# Substitutions in a minibinder against a bacterial DUF433 domain-containing protein

The starting design was an 85-residue minibinder that rested against its target, a bacterial DUF433 domain-containing protein, mainly through helix 1 and the loop leading into helix 3. All structures and binding outcomes described here were computational predictions, and none was measured experimentally.

Target sequence: MNLLDRIVVVPDVRFGKPCVRGTRITVGDVLGYLAGGMSEDEILQDFPQLERDDIRACLASRSRL

Starting design: SPIYTKPELQILGEDVVEYYESKGKTADSSVREIEDNGRKIYELTISVDGKSVSVKGDSEVSDLMENPELSSEENANFFDKLMNR

Here is the predicted structure of the unmutated complex.
Amino acid sequence: MNLLDRIVVVPDVRFGKPCVRGTRITVGDVLGYLAGGMSEDEILQDFPQLERDDIRACLASRSRL
Amino acid sequence: SPIYTKPELQILGEDVVEYYESKGKTADSSVREIEDNGRKIYELTISVDGKSVSVKGDSEVSDLMENPELSSEENANFFDKLMNR
């Protein structure tokens, strides 16, 4: 699966903000945690539904700003 | 039985607050650590227009936490029912 296939937009979920597939965790949430100094390992510990490639997908989507 | 993390509950709280604010209501959420039967878990509190409800971050909210496809309205309806008991 392409990394960006891990990111979905559903209008009724989080007001259409891009989320990690199968979760309500937005790309903005993940990038905000990283910017706040959390490591990838700490994020994965806090969010058992995430995989490392989900975090990488959030980072990849950032390049579209 | 599931036990949810503080950040997981904070995301649910943000989603629910955002929905209520979109309807013109004043809303807020908070998450605090509590002790429940000798274990440390988190508790989510939602406040809407001066009414508050709290739920434990365990099976009490698993229907929402395990079903991410639910709409923001459906999540808020869960809290509406709790506030109106």

At one end of helix 1, binder Thr5, Pro7 and Glu8 gathered around target Asp46 and Phe47, and binder Ile11 lay against target Ile25 and Phe47. Further along, binder Glu14, Asp15 and Glu18 formed salt bridges with target Arg14, Arg24 and Lys17, respectively, while binder Glu18 and Ser22 touched target Phe15. Binder Pro68, Leu70 and Ser72 formed a separate patch, hydrogen bonding to target Arg24 and, through Ser72, to target Asp12.

Each mutant was built on and compared with the current lead, initially the starting design. All substitutions were in the binder.

## p.Ile3Val

The p.Ile3Val mutant was predicted to be about as good a binder as the current lead. Neither isoleucine nor the smaller valine made lasting contact with the target from this N-terminal loop position, which probably explained the indifference. Ile3 was kept.

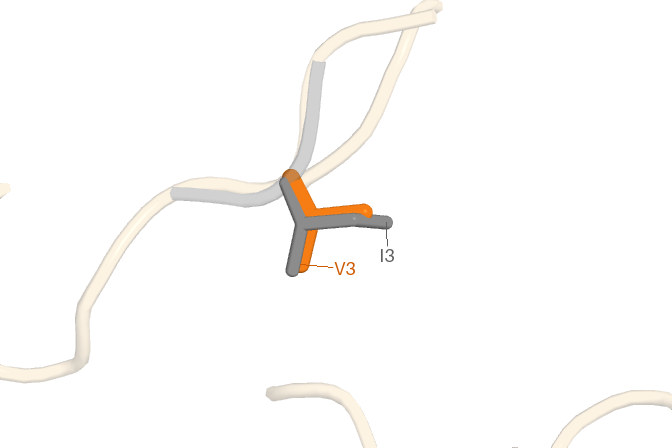
Binder p.Ile3Val, with the old side chain gray and the new one orange; target residues, blue in the close-ups, are too distant to appear here. Throughout, dashed lines are the polar contacts of just the one model drawn; the text goes by what most predictions agree on, which may be fewer bonds.

## p.Thr5His

With p.Thr5His, the binder was expected to bind less tightly. Loop residue Thr5 had touched target Asp46 and hydrogen bonded to its backbone. Histidine rested against target Asp46 and Pro48 but lacked that bond, suggesting that the added packing did not make up for the threonine hydroxyl. Thr5 was retained.

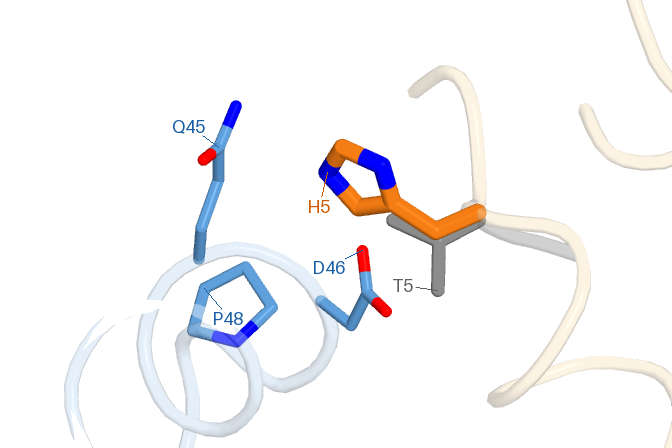
Binder p.Thr5His beside target Gln45, Asp46 and Pro48.

## p.Ile11Trp and p.Pro68Asn

According to the prediction, p.Ile11Trp with p.Pro68Asn made the binder far worse at holding the target. Ile11 had met target Ile25 and Phe47, and Pro68 had lain along target Gly22, Thr23 and Arg24, but the mutant could not be placed reliably. The bulky indole may have crowded the face of helix 1, although neither substitution was tested alone. Both were discarded.

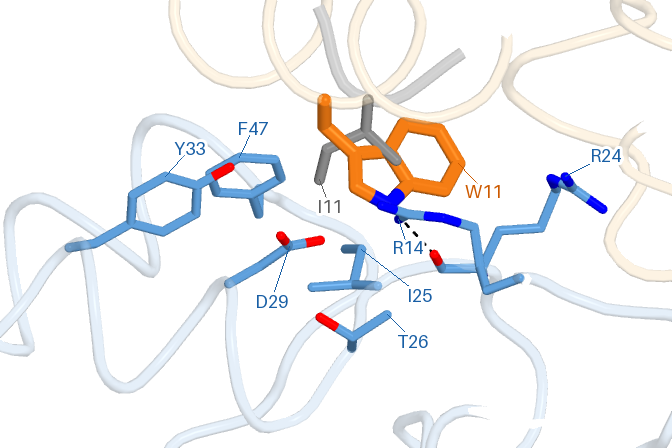
Binder p.Ile11Trp among target residues including Ile25, Asp29, Tyr33 and Phe47.

## p.Pro7Ile

The p.Pro7Ile mutant was modelled as a far worse binder than the current lead. Pro7, early in helix 1, had fitted against target Asp46 and Phe47; with isoleucine, no dependable arrangement of the complex emerged. A larger, β-branched side chain may not have suited this spot, and the lead was unchanged.

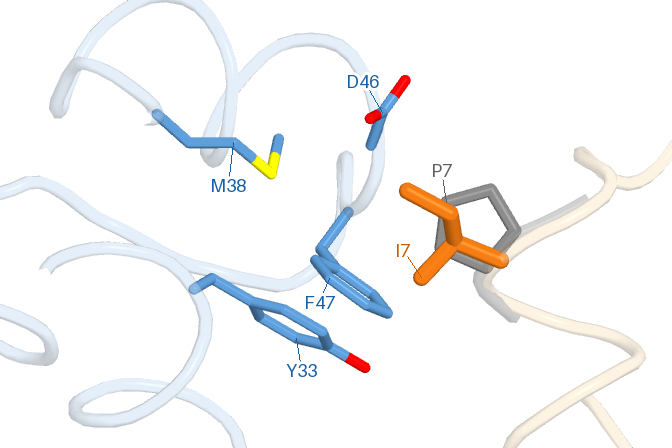
Binder p.Pro7Ile with target Tyr33, Met38, Asp46 and Phe47.

## p.Ser72Arg

With p.Ser72Arg, binding was expected to be much weaker. In helix 3, Ser72 had made a backbone-to-backbone hydrogen bond with target Asp12 and had also bonded to target Arg24. The mutant's position on the target was uncertain, but a long cation next to Arg24 plausibly brought both crowding and repulsion. Ser72 was kept.

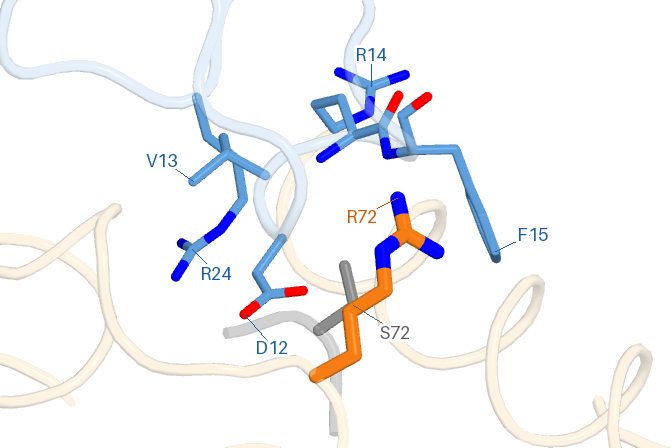
Binder p.Ser72Arg near target Asp12, Arg14, Phe15 and Arg24.

## p.Pro68Val

In the prediction, p.Pro68Val left the binder about equally able to hold the target. Valine preserved the loop's packing along target Gly22, Thr23 and Arg24 and its backbone hydrogen bond to Arg24, so the proline ring appeared dispensable. Binder Ser72 exchanged its bond to target Arg24 for one to the backbone of target Arg14. The substitution was not adopted.

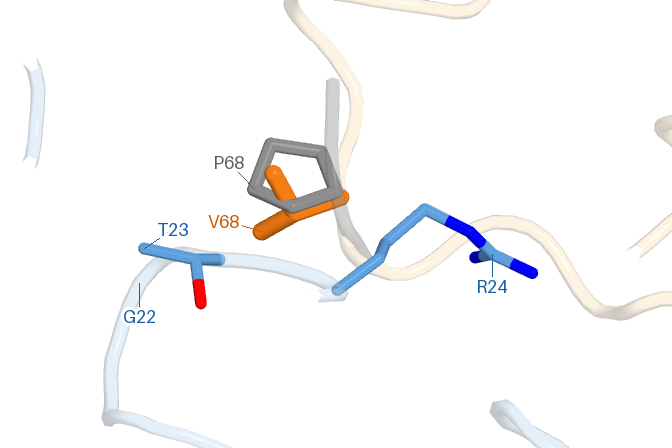
Binder p.Pro68Val against target Gly22, Thr23 and Arg24.

## p.Asp15Asn

The p.Asp15Asn mutant was computed to be a much poorer binder than the current lead. Asparagine still touched target Arg14 from helix 1, but the salt bridge to target Arg24 was gone. Binder Glu14 also lost its bridge to target Arg14, and binder Thr5 and Ile11 no longer packed against target Asp46 and Ile25, respectively. Because the amide is nearly the size of the carboxylate, charge was the likely cause. Asp15 stayed.

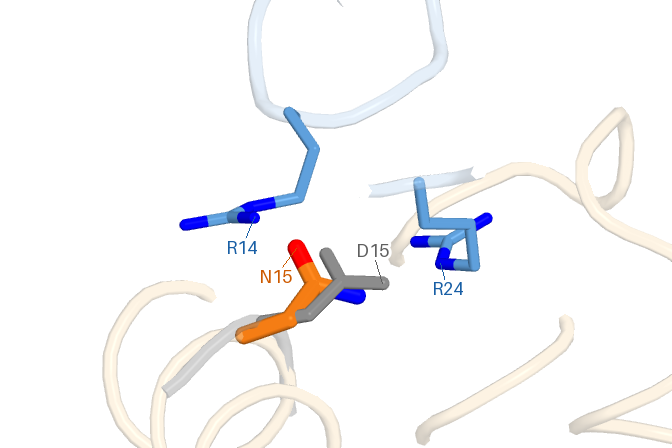
Binder p.Asp15Asn with target Arg14 and Arg24.

## p.Glu18Tyr

With p.Glu18Tyr, the binder was expected to bind about as tightly as before. This helix 1 position gave up its salt bridge to target Lys17 but stayed against target Phe15, and binder Ser72 lost its bond to target Arg24. New packing may have compensated, since binder Tyr19 and Ser72 reached target Phe15 and binder Ser71 reached target Asp12. Glu18 was retained.

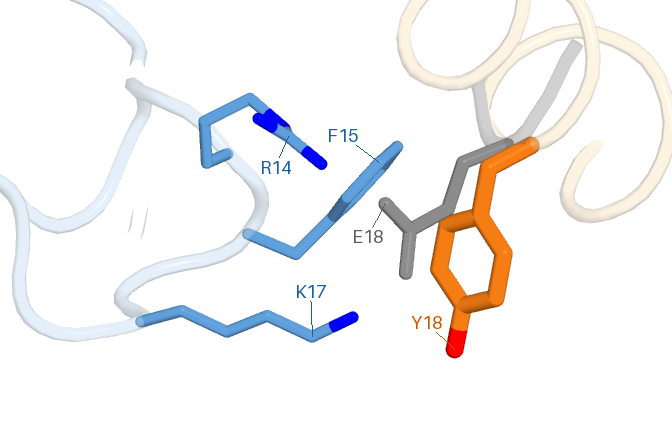
Binder p.Glu18Tyr beside target Arg14, Phe15 and Lys17.

## p.Ile11Asn

According to the prediction, p.Ile11Asn made the binder better at holding the target. Nonpolar contact with target Ile25 and Phe47 gave way to hydrogen bonds with Asp29 and Tyr33 on a target helix, suggesting that the amide satisfied polar groups that isoleucine could not. Binder Asp15 replaced binder Glu14 as a salt-bridge partner of target Arg14, and binder Glu8 gained contact with target Pro48. This mutant became the current lead.

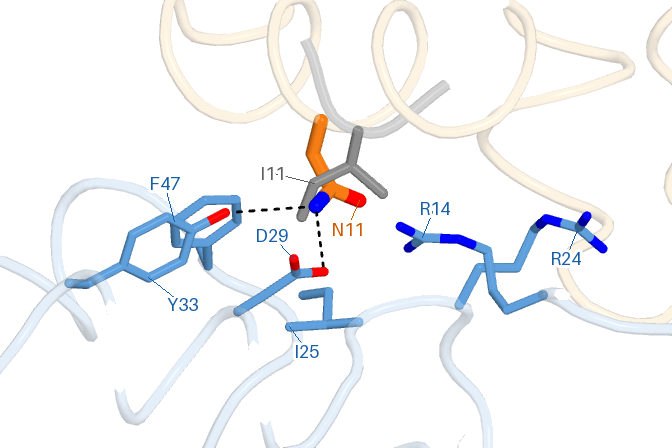
Binder p.Ile11Asn among target residues including Ile25, Asp29, Tyr33 and Phe47.

## p.Tyr19Leu

The p.Tyr19Leu mutant was predicted to be a far worse binder than the current lead. Tyr19, in helix 1, had only grazed target Phe15, yet the leucine mutant had no well-defined binding mode. So slight a contact did not explain the size of the loss. Tyr19 was kept.

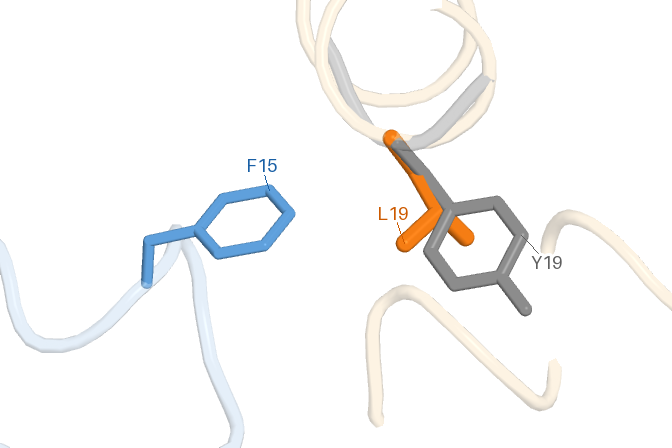
Binder p.Tyr19Leu, superimposed on the earlier design's pose, near target Phe15.

## p.Glu18Gln

With p.Glu18Gln, the binder was expected to bind far less tightly. In the current lead, Glu18 formed salt bridges with target Arg14 and Lys17. Glutamine kept only the contact with target Phe15, and binder Asn11 lost its hydrogen bond to target Tyr33. The charge seemed important in this background, where glutamine gained none of the extra packing seen earlier with tyrosine. The substitution was dropped.

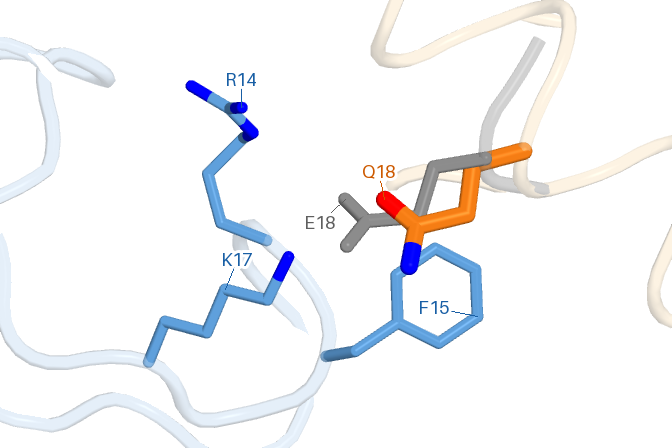
Binder p.Glu18Gln facing target Arg14, Phe15 and Lys17.

## p.Asn11Arg and p.Glu18Asp

As modelled, p.Asn11Arg with p.Glu18Asp left the binder much less able to hold the target. No trustworthy placement was obtained. Arginine may have been too long to reproduce the bonds to target Asp29 and Tyr33, or aspartate too short to reach target Arg14 and Lys17; the effects could not be separated. Neither was carried forward.

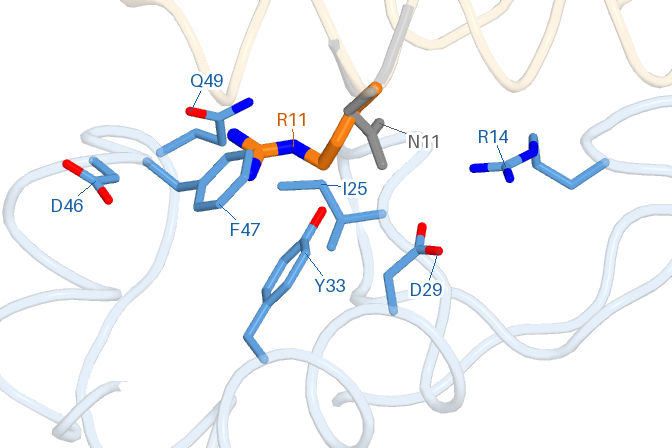
Binder p.Asn11Arg, overlaid on the earlier design's pose, with target residues including Arg14, Asp29, Tyr33 and Phe47.

## p.Glu8Leu and p.Asn11Tyr

The mutant combining p.Glu8Leu and p.Asn11Tyr was computed to be a far worse binder than the current lead. Leu8 kept the contacts with target Phe47 and Pro48. Tyr11 packed broadly and hydrogen bonded to target Arg14, Asp29 and the backbone of Arg24 and Thr26, but not to Tyr33, while binder Pro7 lost contact with target Phe47. The larger ring may have displaced helix 1, although Leu8 could also have contributed. Both were rejected.

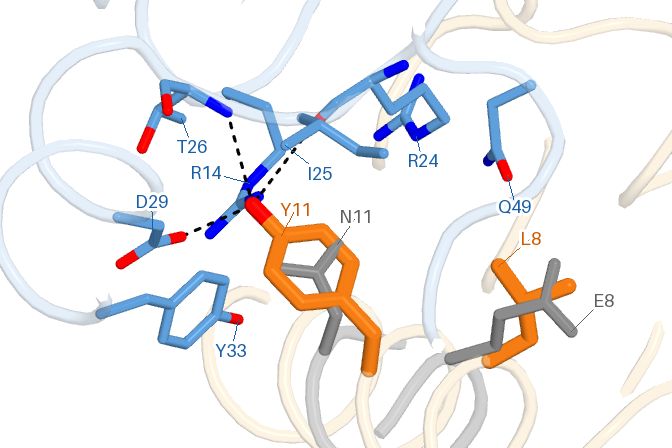
Binder p.Asn11Tyr and p.Glu8Leu with target residues including Arg14, Asp29, Tyr33 and Gln49.

## p.Glu8His and p.Glu18Trp

With p.Glu8His and p.Glu18Trp, much weaker binding was expected. Glu8 had rested on target Phe47 and Pro48, and Glu18 had paired with target Arg14 and Lys17, but the new complex was too uncertain for contacts to be assigned. Loss of the Glu18 charge was a plausible contributor, though it was not isolated here. The lead was unchanged.

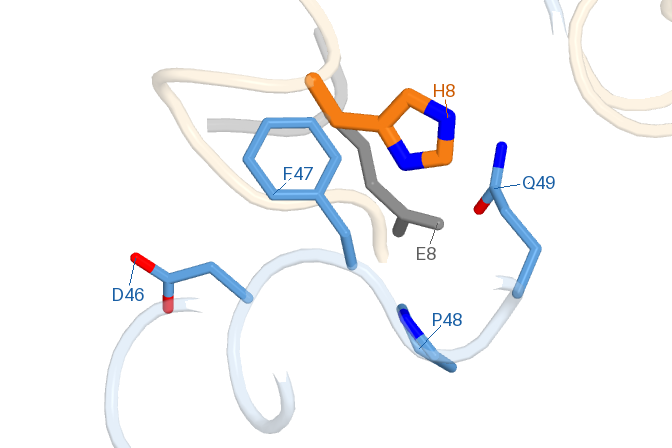
Binder p.Glu8His near target Asp46, Phe47, Pro48 and Gln49.

## p.Glu8Gln

According to the prediction, p.Glu8Gln improved the binder's hold on the target. Glutamate at this helix 1 position had touched target Phe47 and Pro48 without forming a salt bridge. Glutamine stayed against Pro48 and hydrogen bonded to target Gln49. A neutral amide probably suited this loop better than an unpaired charge near target Asp46. The mutant, carrying Gln8 and Asn11, became the current lead.

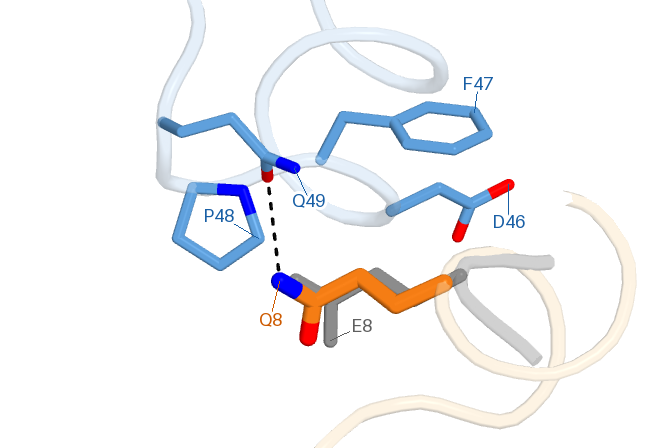
Binder p.Glu8Gln beside target Asp46, Phe47, Pro48 and Gln49.

## p.Pro7Ala and p.Asn75Leu

The mutant bearing p.Pro7Ala and p.Asn75Leu was predicted to be a better binder than the current lead. Alanine preserved the contacts with target Asp46 and Phe47, and binder Asn11 gained packing against Phe47. Position 75, in helix 3, only brushed target Arg24 before and after. The result was consistent with a preference for small residues at position 7, but neither substitution could be credited alone. Both passed into the new lead.

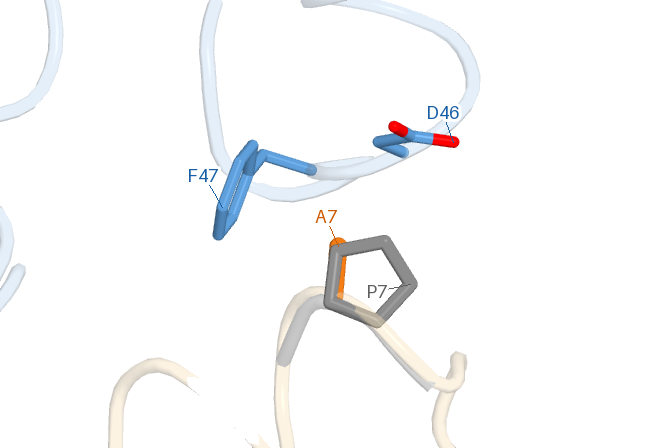
Binder p.Pro7Ala against target Asp46 and Phe47.

## p.Glu18Tyr in the updated background

With p.Glu18Tyr, the binder was now expected to bind far less tightly. Glu18 had bridged to target Arg14 and Lys17 while touching Phe15, and the tyrosine mutant found no reliable seat on the target. The same substitution had been neutral in the starting design, where binder Glu14 rather than Glu18 paired with target Arg14, so the interface may have come to depend more on Glu18. Glutamate was kept.

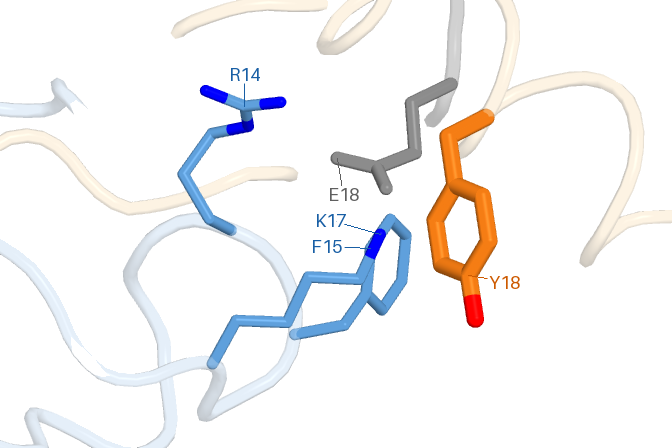
Binder p.Glu18Tyr with target Arg14, Phe15 and Lys17.

## p.Asn11Ile and p.Leu70Phe

In the prediction, p.Asn11Ile with p.Leu70Phe made the binder worse at holding the target. Ile11 touched target Asp29 and Phe47 but could not hydrogen bond to Asp29 or Tyr33. Loop residue Phe70 kept the backbone bond to target Arg24 and added packing there. The salt bridge to target Arg14 shifted from binder Asp15 back to Glu14, and binder Ser72 lost its bonds to target Asp12. Removal of the Asn11 amide probably contributed, given its earlier benefit, but Phe70 was not tested alone. Neither was adopted.

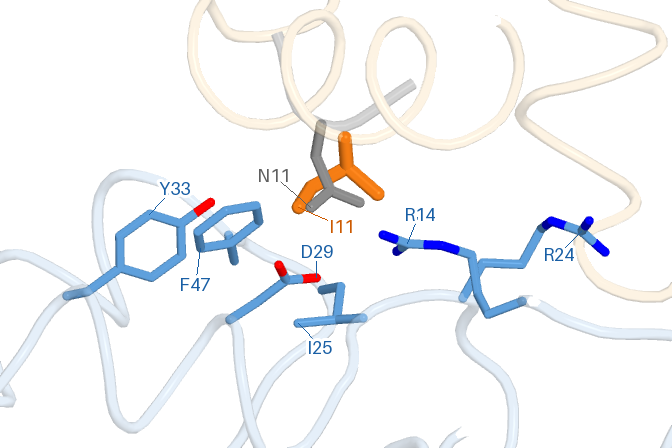
Binder p.Asn11Ile among target residues including Arg14, Asp29, Tyr33 and Phe47.

## The resulting design and the target's preferences

The best design overall carried p.Pro7Ala, p.Glu8Gln, p.Ile11Asn and p.Asn75Leu. It was predicted to bind far better than the starting design, and its interface was modelled with confidence.

Final design: SPIYTKAQLQNLGEDVVEYYESKGKTADSSVREIEDNGRKIYELTISVDGKSVSVKGDSEVSDLMENPELSSEELANFFDKLMNR

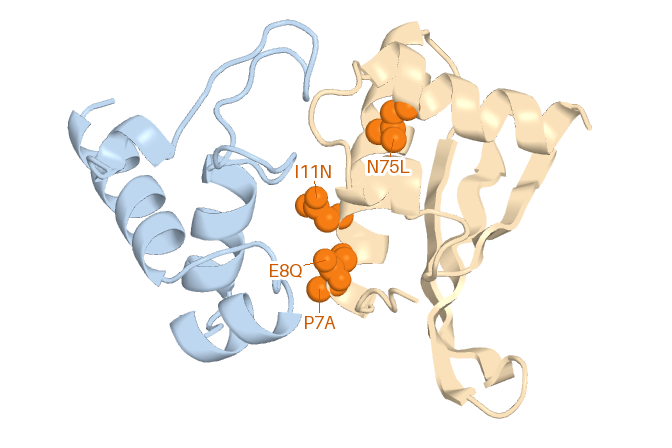
The whole final complex, with the target pale blue, the binder pale orange and the side chains that differ from the start as orange spheres.

The predictions favored compact, largely polar side chains at the start of helix 1: Thr5 to bond to the backbone of target Asp46, a small residue at position 7 against target Asp46 and Phe47, and amides at positions 8 and 11, the former for target Gln49 and the latter for target Asp29 and Tyr33. Further along, they favored carboxylates at binder positions 15 and 18 opposite target Arg14, Lys17 and Arg24, and retention of binder Tyr19. The other patch relied largely on backbone hydrogen bonds from binder positions 68, 70 and 72 to target Arg24 and Asp12, accepting proline or valine at 68 and preferring serine to arginine at 72.

The modelled outcomes argued against histidine at binder position 5, isoleucine at 7, neutralizing Asp15 and, once Asn11 was present, removing the charge of Glu18. Large residues at position 11 appeared only in mutants predicted to bind far worse, though always alongside another substitution. Overall, matched charges and well-placed hydrogen bonds appeared to serve this target better than added bulk.